Target, an Activator of Hsp90 ATPase homologue 1/2-like C-terminal domain-containing protein from Actinomycetota: MGEVPADEVVVTSVVALPVERAFSAFTDGIDRWWQRAPGRNRDAIVQFESDRLVAVSPVGSEVLATVSSWDPPRRLDLDWNGPHAKPGDSVVVEFDPEPRGTRVTIRHRRRGLAPEAVEAAVVGLWWGDLVSRLIDAHSSQSLRQEEKP
Starting binder, a minibinder of 83 residues: QPPLPLPLRFRREFNLPNKRVILYLTPLNPKGNEWRIELYEADDDEEEEEEDEEDFVLRNTTIVRSATPIKPEEILDYYKSYL

Computed backbone of the complex, before any changes:
């Protein structure tokens, strides 16, 4: 049944990296910028592993997403089970080159209606915080470290 | 419910220990079920008037489409509690 409008959240930002490095920073480098809640998940390693995004800690592991499509360096599709997930949520991450780097666009779509419409905005604010962390981790470090060695 | 007037834009500043954040909320239609949320940040490096109007930098833009209308205060209240 696909006729019910789904909530959709689109978060967009620009990271100062060429598209291949932005994709790598988002995937291979995800542990560097992933937000960790205080408490027991503070020591978790977040990584893509096989066809999954997982958080692994001394006390166990958690599947945050299943990869449904992997198209480097431009696109990544996820079945989302991470923070703020509802059953059937999907996330598409797109990477588009532009003059100042790469535009990263995250589309988070929900199947069906949420009980409160504001929950869609909460998801957007959460992704926005994550994308800001991605940007901060790579804005000065990638440029300066490449020049030093 | 009457349509939202043009060019309504809601603004709230949040002062965190290490940074300042401004959210701008712009309704993209009169029903209030499509919103643009723009997040601006400034470093907490004193914000002295160093003749620079670029104290706040746009960090990200979020477009929210929901099945039913969202009141802007609901978004602002959730962001405050999220912090």
């Amino acid at each position: 049944m696909g006729e019910v409008p789904a909530d959709e959240v689109v978060v967009t930002s620009v990271v100062a990296l060429p598209v291949e490095r932005a994709f790598s920073a988002f995937t291979d480098g995800i542990d560097r910028w992933w937000q960790r809640a205080p408490g027991r998940n503070r020591d978790a390693i977040v990584q893509f592993e096989s066809d999954r995004l997982v958080a692994v800690s001394p006390v166990g592991s958690e599947v945050l997403a299943t990869v449904s499509s992997w198209d480097p360096p431009r696109r990544l599709d996820l079945d989302w089970n991470g923070p703020h997930a509802k059953p059937g949520d999907s996330v598409v991450v797109e990477f588009d080159p532009e003059p100042r780097g790469t535009r990263v666009t995250i589309r988070h779509r929900r199947r069906g209606l949420a009980p409160e419409a504001v929950e869609a905005a909460v998801v957007g604010l959460w992704w926005g915080d994550l994308v800001s962390r991605l940007i901060d981790a790579h804005s000065s470090q990638s440029l300066r470290q490449e020049e030093k060695p | 419910q009457p349509p939202l007037p043009l060019p309504l834009r809601f603004r709230r500043e949040f002062n965190l220990p290490n940074k300042r954040v401004i959210l701008y909320l712009t309704p993209l239609n009169p029903k209030g079920n499509e919103w643009r949320i723009e997040l601006y940040e400034a470093d907490d490096d004193e914000e002295e008037e160093e003749e620079d109007e670029e104290d706040f930098v746009l960090r990200n833009t979020t477009i929210v489409r929901s099945a039913t209308p969202i009141k802007p205060e609901e978004i602002l209240d959730y962001y405050k509690s999220y912090l």

The site on the target has two parts. One is an edge strand running from D7 to S13, with V9, V10 and V11 along it. The other is a helical surface from A117 to D136, greasy around A117, V118, A121, V122 and L125, and more polar toward D129, S132 and D136. The binder lays its fourth strand, R59 to A67, beside the target's strand, where T61, I63 and R65 pair with it backbone to backbone. Its I70 loop and its helix, from E74 to Y82, cover much of the greasy surface. Every structure and every ranking here is computed, and no binding has been tested at the bench.

What happens at the end of the binder's fourth strand when R59 becomes glutamine, R59Q? The design ranks far lower than the template, which stays as it is. In the template, R59 forms a salt bridge with the target's D136, while its backbone hydrogen-bonds to S13. Q59 keeps the backbone bond but only rests against S132. Glutamine has no charge to offer D136, which probably accounts for much of the drop. The binder's I70 also loses its contact with V118.

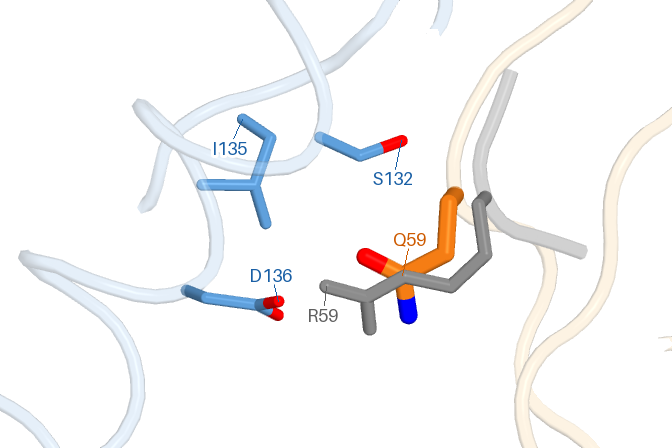
R59Q beside target residues S132, I135 and D136, with the old side chain in gray, the new one in orange and the target in blue. The close-ups each come from a single predicted structure, whose polar contacts are dashed; the text counts only contacts that most of the models share.

Can four substitutions at once, R59E/R65M/S66V/I75L, improve the strand and the helix together? This design is expected to reduce affinity sharply, so the template is kept. Before the change, R59 pairs with D136, R65 with E8, and I75 sits against A121, while S66 makes only slight contact with D7 and A117. Afterward the model gives no dependable placement for the binder, so there are no new contacts to read. Losing two positive charges that face acidic residues is a plausible cause, but the four effects can't be separated.

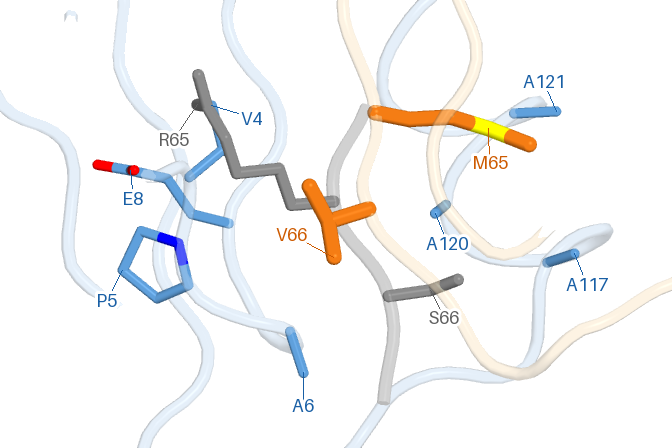
R65M and S66V near target residues V4, P5, A6, E8, A117, A120 and A121.

What if only R65, in the same strand, changes, to aspartate: R65D? The design falls far below the template and is dropped. R65 does two jobs in the template: its backbone pairs with E8 of the target, and its side chain makes a salt bridge with that same residue. Aspartate would put a negative charge where E8 is already negative, and that repulsion is the likely problem. The variant's own pose is too uncertain to show what replaces the lost contacts.

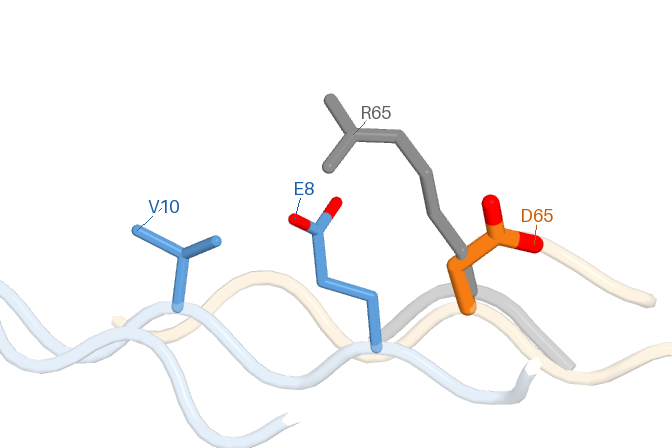
R65D, laid onto the earlier design's pose, near target residues E8 and V10.

How does the template respond to R59D/T62I/R65P/Y82P, three changes in the strand and one near the end of the helix? It responds badly, with a far lower rank, and none of the four is kept. D59 holds the backbone bond to S13 but not the salt bridge with D136. P65 rests on E8, V9 and A114 without R65's hydrogen bond or salt bridge. I62 adds L125 to the V11 and G124 contacts of T62, and P82 has no lasting contact. The whole pose also shifts. Two lost charge pairs are a reasonable suspicion, though the group hides each substitution's share.

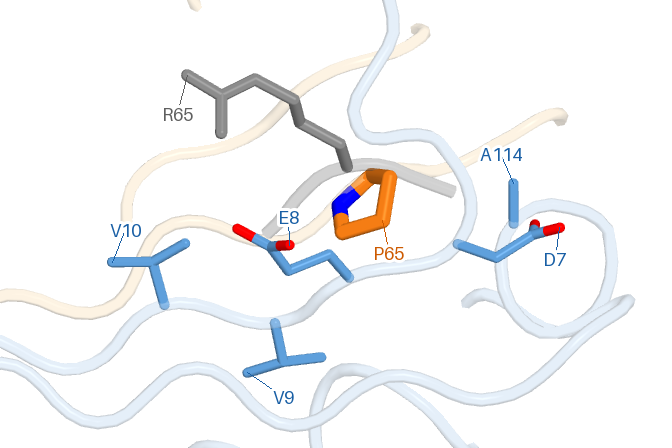
R65P near target residues D7, E8, V9, V10 and A114.

Would E46I/R59E/V64I/Y78A suit the site, with one change in a loop, two in the strand and one in the helix? The prediction is a large loss of affinity, and the template remains. E59 gains a hydrogen bond to S132 but sits close to D136, where two negative charges should repel. I64 covers A120 and A121 just as V64 does. A78 makes much lighter contact than Y78, which rests on V122. Residue 46 has no steady contact either way, and I70 again loses V118. The like charges are one probable contributor among several.

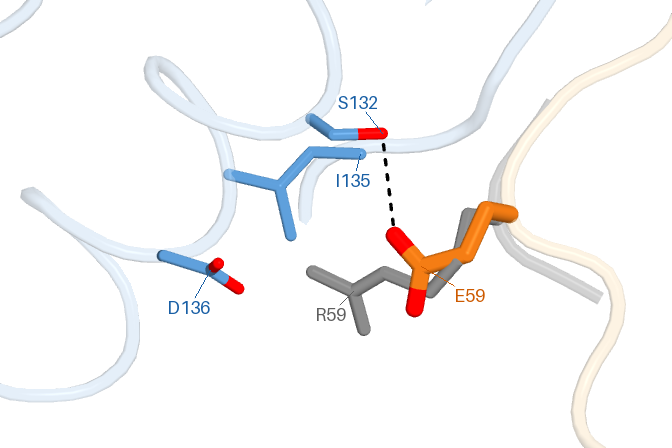
R59E near target residues S132, I135 and D136.

What about L23M/I70K/E74R/Y79H, which places two positive charges where the loop and helix meet the target? The design ranks far lower, so the template carries on unchanged. I70 had been covering A117 and V118, E74 had been leaning on V118, and Y79 had been resting on L125, while L23 had no lasting contact. The new pose can't be trusted, so the replacements can't be described. Lysine is a poor match for the greasy patch under I70, which may be part of the reason.

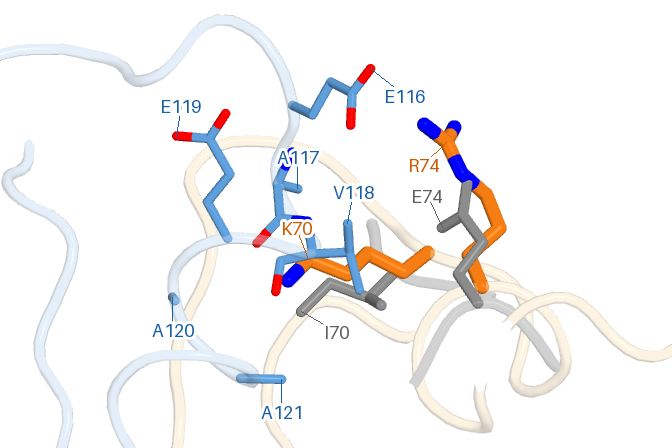
I70K and E74R, laid onto the earlier design's pose, near target residues E116, A117, V118, E119, A120 and A121.

Does it matter if E41, on the binder's third strand and without a steady target contact, becomes tyrosine, E41Y? It matters a great deal in the ranking, which falls far below the template, so E41 stays. Y41 has no steady contact either. The visible differences lie elsewhere: I70 and E74 both lose their hold on V118. Why a change at residue 41 should do that isn't clear from the contacts.

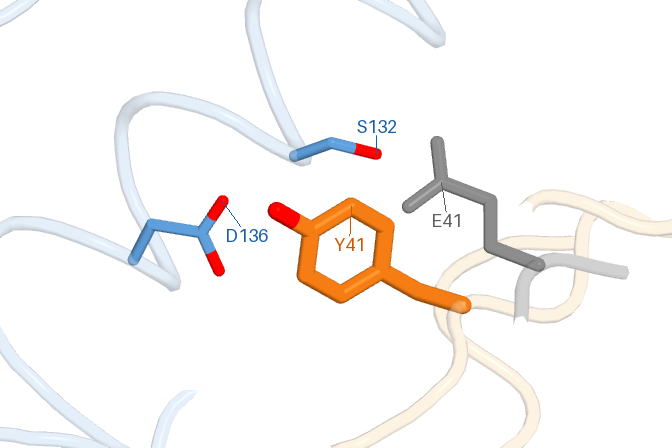
E41Y near target residues S132 and D136.

What does the greasy patch make of a polar side chain in the loop, I70Q? The design is expected to reduce affinity by a large margin, and the template keeps its isoleucine. I70 covers both A117 and V118; Q70 touches only A117. Nearby, V64 and I75 lose A121, and E74 loses V118. Glutamine is polar and these target residues are not, so a poorer fit against them is the likely reason.

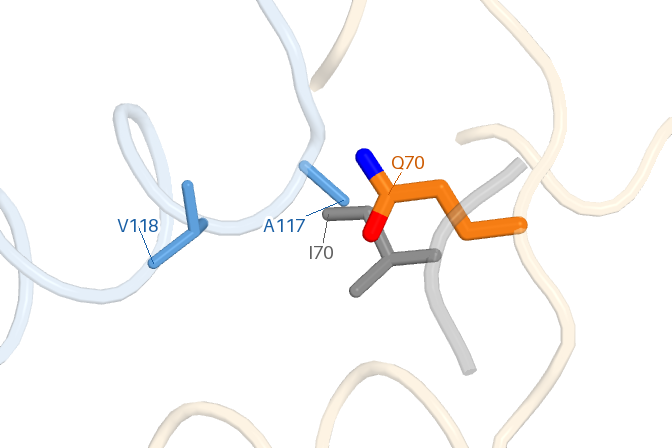
I70Q near target residues A117 and V118.

Could L23I/R65H/I70V/E74I work, with its smaller aliphatic residue at 70 and extra grease at 74? It ranks far lower, and the template is left alone. Before the change, R65 bonds and pairs with E8, I70 covers A117 and V118, and E74 leans on V118. No reliable pose comes out of the model, so the contacts can't say what failed. Histidine is a weaker positive partner for E8 than arginine, which may contribute.

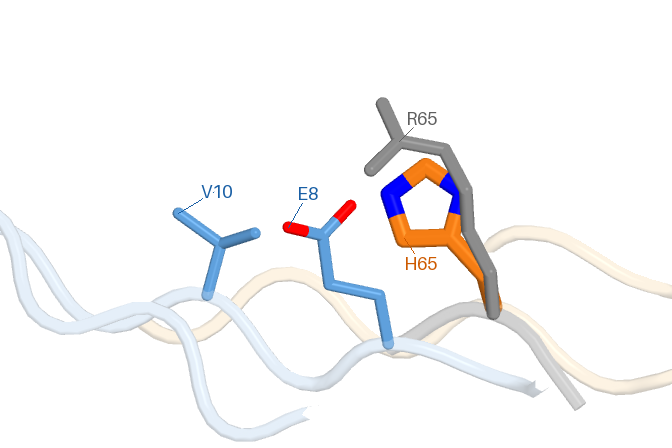
R65H near target residues E8 and V10.

Is V64I/S66R/A67V/Y78W, a set of mostly larger side chains, a good fit? The design ranks lower than the template, though the drop is less severe than a collapse, and it is set aside. On paper it gains much: R66 forms a salt bridge with D7 and hydrogen bonds to the backbone of A114 and E116, and W78 reaches V118, V122 and L125. I64 keeps V64's contacts. V67, however, loses the backbone hydrogen bond that A67 makes to D7, holding only L113. That loss may offset some of the gains, but the contacts don't settle it.

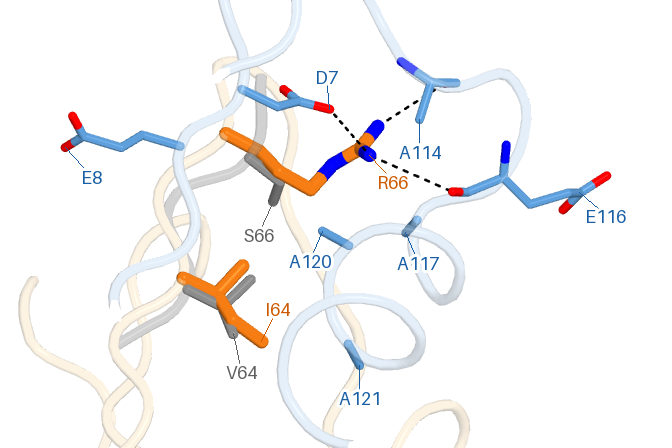
S66R and V64I near target residues D7, E8, A114, E116, A117, A120 and A121.

What does a longer polar side chain do at the loop position just after the strand, A67Q? This design ranks higher than the template and becomes the new template. The backbone hydrogen bond to D7 survives, as does the contact with L113, and Q67 now reaches A6 as well. Since this is the only substitution, the gain belongs to it. The longer side chain probably helps simply by covering more of the target.

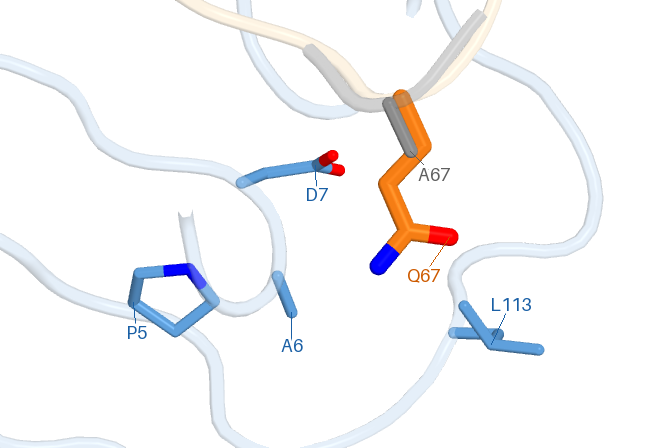
A67Q near target residues P5, A6, D7 and L113.

With Q67 in place, can the template take N60S/V64E/R65G/I70E? The result is a far lower rank, and the template stays. N60 had been hydrogen-bonding to S132 and to the backbone of G128, V64 covering A120 and A121, R65 pairing with E8, and I70 sitting on A117 and V118. The new pose is unreliable, so no replacement contacts can be claimed. Two glutamates facing nonpolar surface are a likely burden, though N60S and R65G could each matter too.

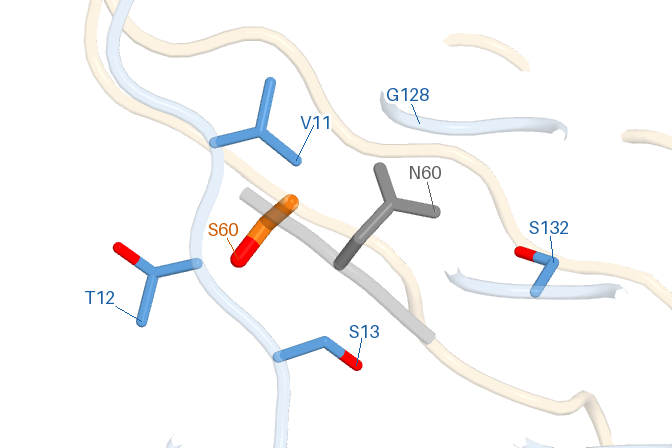
N60S, laid onto the earlier design's pose, near target residues V11, T12, S13, G128 and S132.

How about T61M/R65Y/E74Q/Y82A, spread over the strand and the helix? The design is expected to reduce affinity strongly, so none of it is kept. M61 loses the backbone pairing that T61 has with T12. Y65 keeps its backbone bond to E8 but has no salt bridge to give. Q74 still rests on V118, while A82 drops Y82's contacts, including hydrogen bonds to Q35 and D129. The missing charge at 65 fits the drop, as do the other losses, and the set can't rank them.

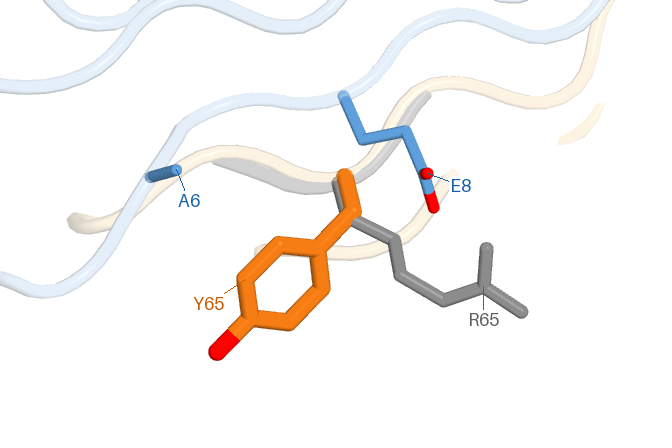
R65Y near target residues A6 and E8.

Does the exact shape of the greasy residue in the loop matter, as tested by I70L? Hardly: the design ranks about level with the template, which is retained. L70 covers the same A117 and V118 as I70, and R65 gains some contact along E8. Leucine and isoleucine are alike in size and greasiness, which probably explains the tie.

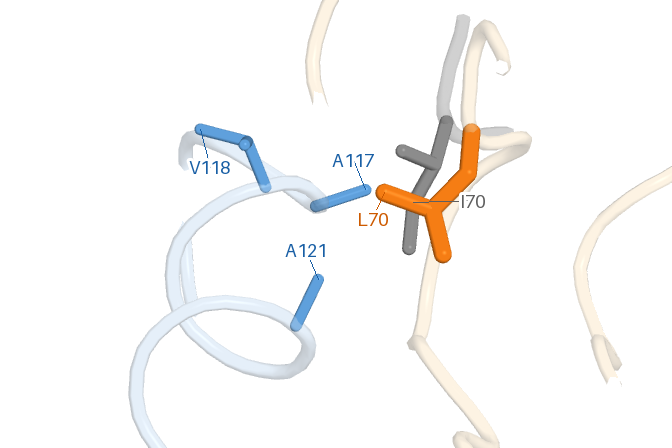
I70L near target residues A117, V118 and A121.

What if that leucine returns in company, as T62I/I70L/Y78A/Y82I? This design ranks higher, and all four substitutions enter the template. I62 adds L125 to T62's contacts with V11 and G124. I82 gives up Y82's hydrogen bonds to Q35 and D129 but gains L125 and W126. A78 swaps Y78's contact with L125 for one with A121, and keeps V122. Q67 also gains a hydrogen bond to the backbone of A114, while E74 and I75 lose their contacts with V118 and A121. Greasier side chains against a greasy surface are a sensible explanation, but the gain belongs to the group.

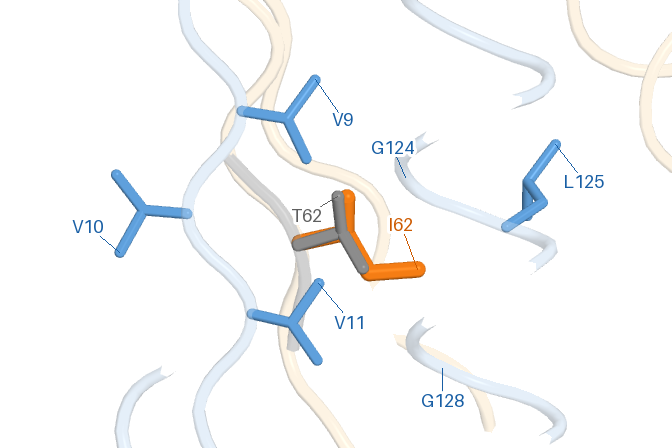
T62I near target residues V9, V10, V11, G124, L125 and G128.

Now that residue 62 is isoleucine, would a polar side chain of similar length do as well, I62Q? No, it ranks far lower, and I62 stays. The contacts alone would mislead here: Q62 still touches V11, G124 and L125, and it even adds hydrogen bonds to the backbone of G124 and L125. A likely reason is that burying a polar side chain among nonpolar neighbors costs more than those bonds return.

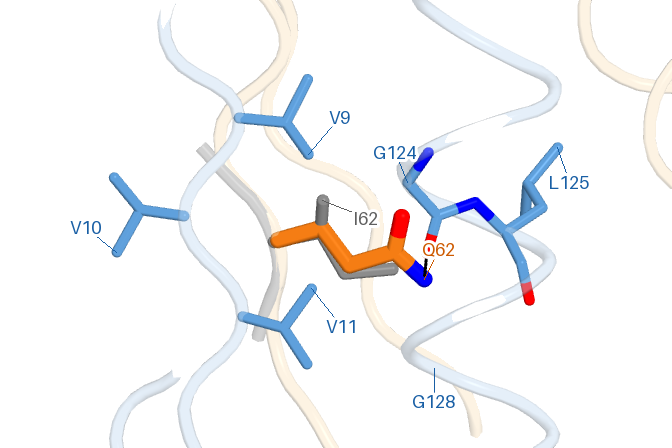
I62Q near target residues V9, V10, V11, G124, L125 and G128.

Can the template gain from E41M/R59W/I62V/Y79R, which reworks both charge and grease? It ranks lower, and the template is unchanged. M41 removes a negative charge that sat close to D136, which should help. But W59 loses R59's salt bridge with D136 and its hydrogen bond to the backbone of S132, V62 no longer reaches L125, and R79 trades L125 for a salt bridge with D129. The lost charge pair at D136 probably weighs against the design, though the four changes can't be told apart.

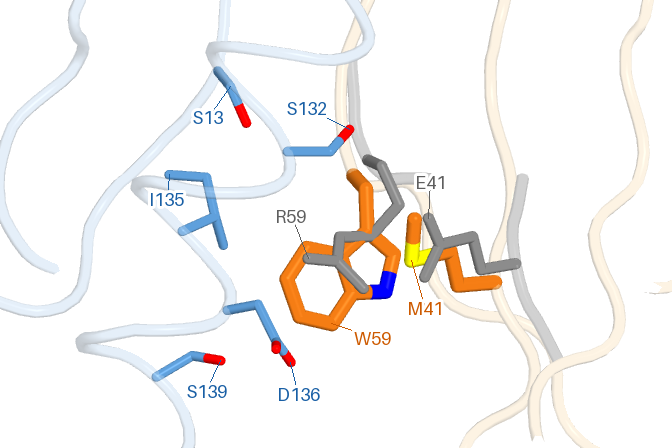
R59W and E41M near target residues S13, S132, I135, D136 and S139.

The best design is therefore the template that carries T62I, A67Q, I70L, Y78A and Y82I, and it is predicted to rank higher than the starting binder: QPPLPLPLRFRREFNLPNKRVILYLTPLNPKGNEWRIELYEADDDEEEEEEDEEDFVLRNTIIVRSQTPLKPEEILDAYKSIL

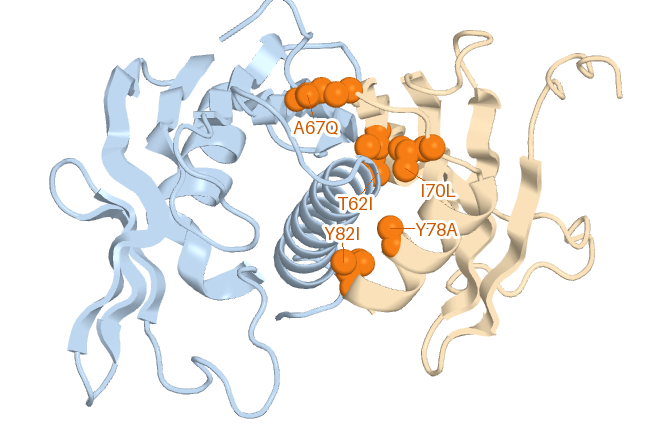
The whole final complex, with the target in pale blue, the binder in pale orange and the side chains that differ from the start as orange spheres.

What does this target want from a binder? The predictions favor a strand that pairs with D7 to S13, framed by two positive charges. R59 faces D136, and R65 faces E8. Losing the charge at 59 or reversing it at 65 is costly on its own, and every mixed set that replaces either arginine also ranks lower.

Between those charges, the predictions favor grease. Residue 62 does best as isoleucine against V11, G124 and L125, where glutamine fails despite its extra hydrogen bonds. Residue 70 should be isoleucine or leucine over A117 and V118; glutamine fails there alone, and lysine, glutamate and even valine appear only in sets that fail. V64 covers A120 and A121, and isoleucine keeps those contacts, but its effect is never isolated.

Residue 67 is the place for a longer polar side chain, since glutamine helps there by itself. On the helix, alanine at 78 and isoleucine at 82 belong to a successful group, yet alanine at 78 also appears in a failed one, so their separate worth is open. N60, T61 and Y79 make contacts worth keeping, though they are changed only alongside others. E41 calls for caution, because tyrosine there ranks far lower for reasons the contacts don't show.

The broader lesson is to match charge with opposite charge at the edges, keep polar groups off the greasy center, and not to trust a new hydrogen bond just because it appears.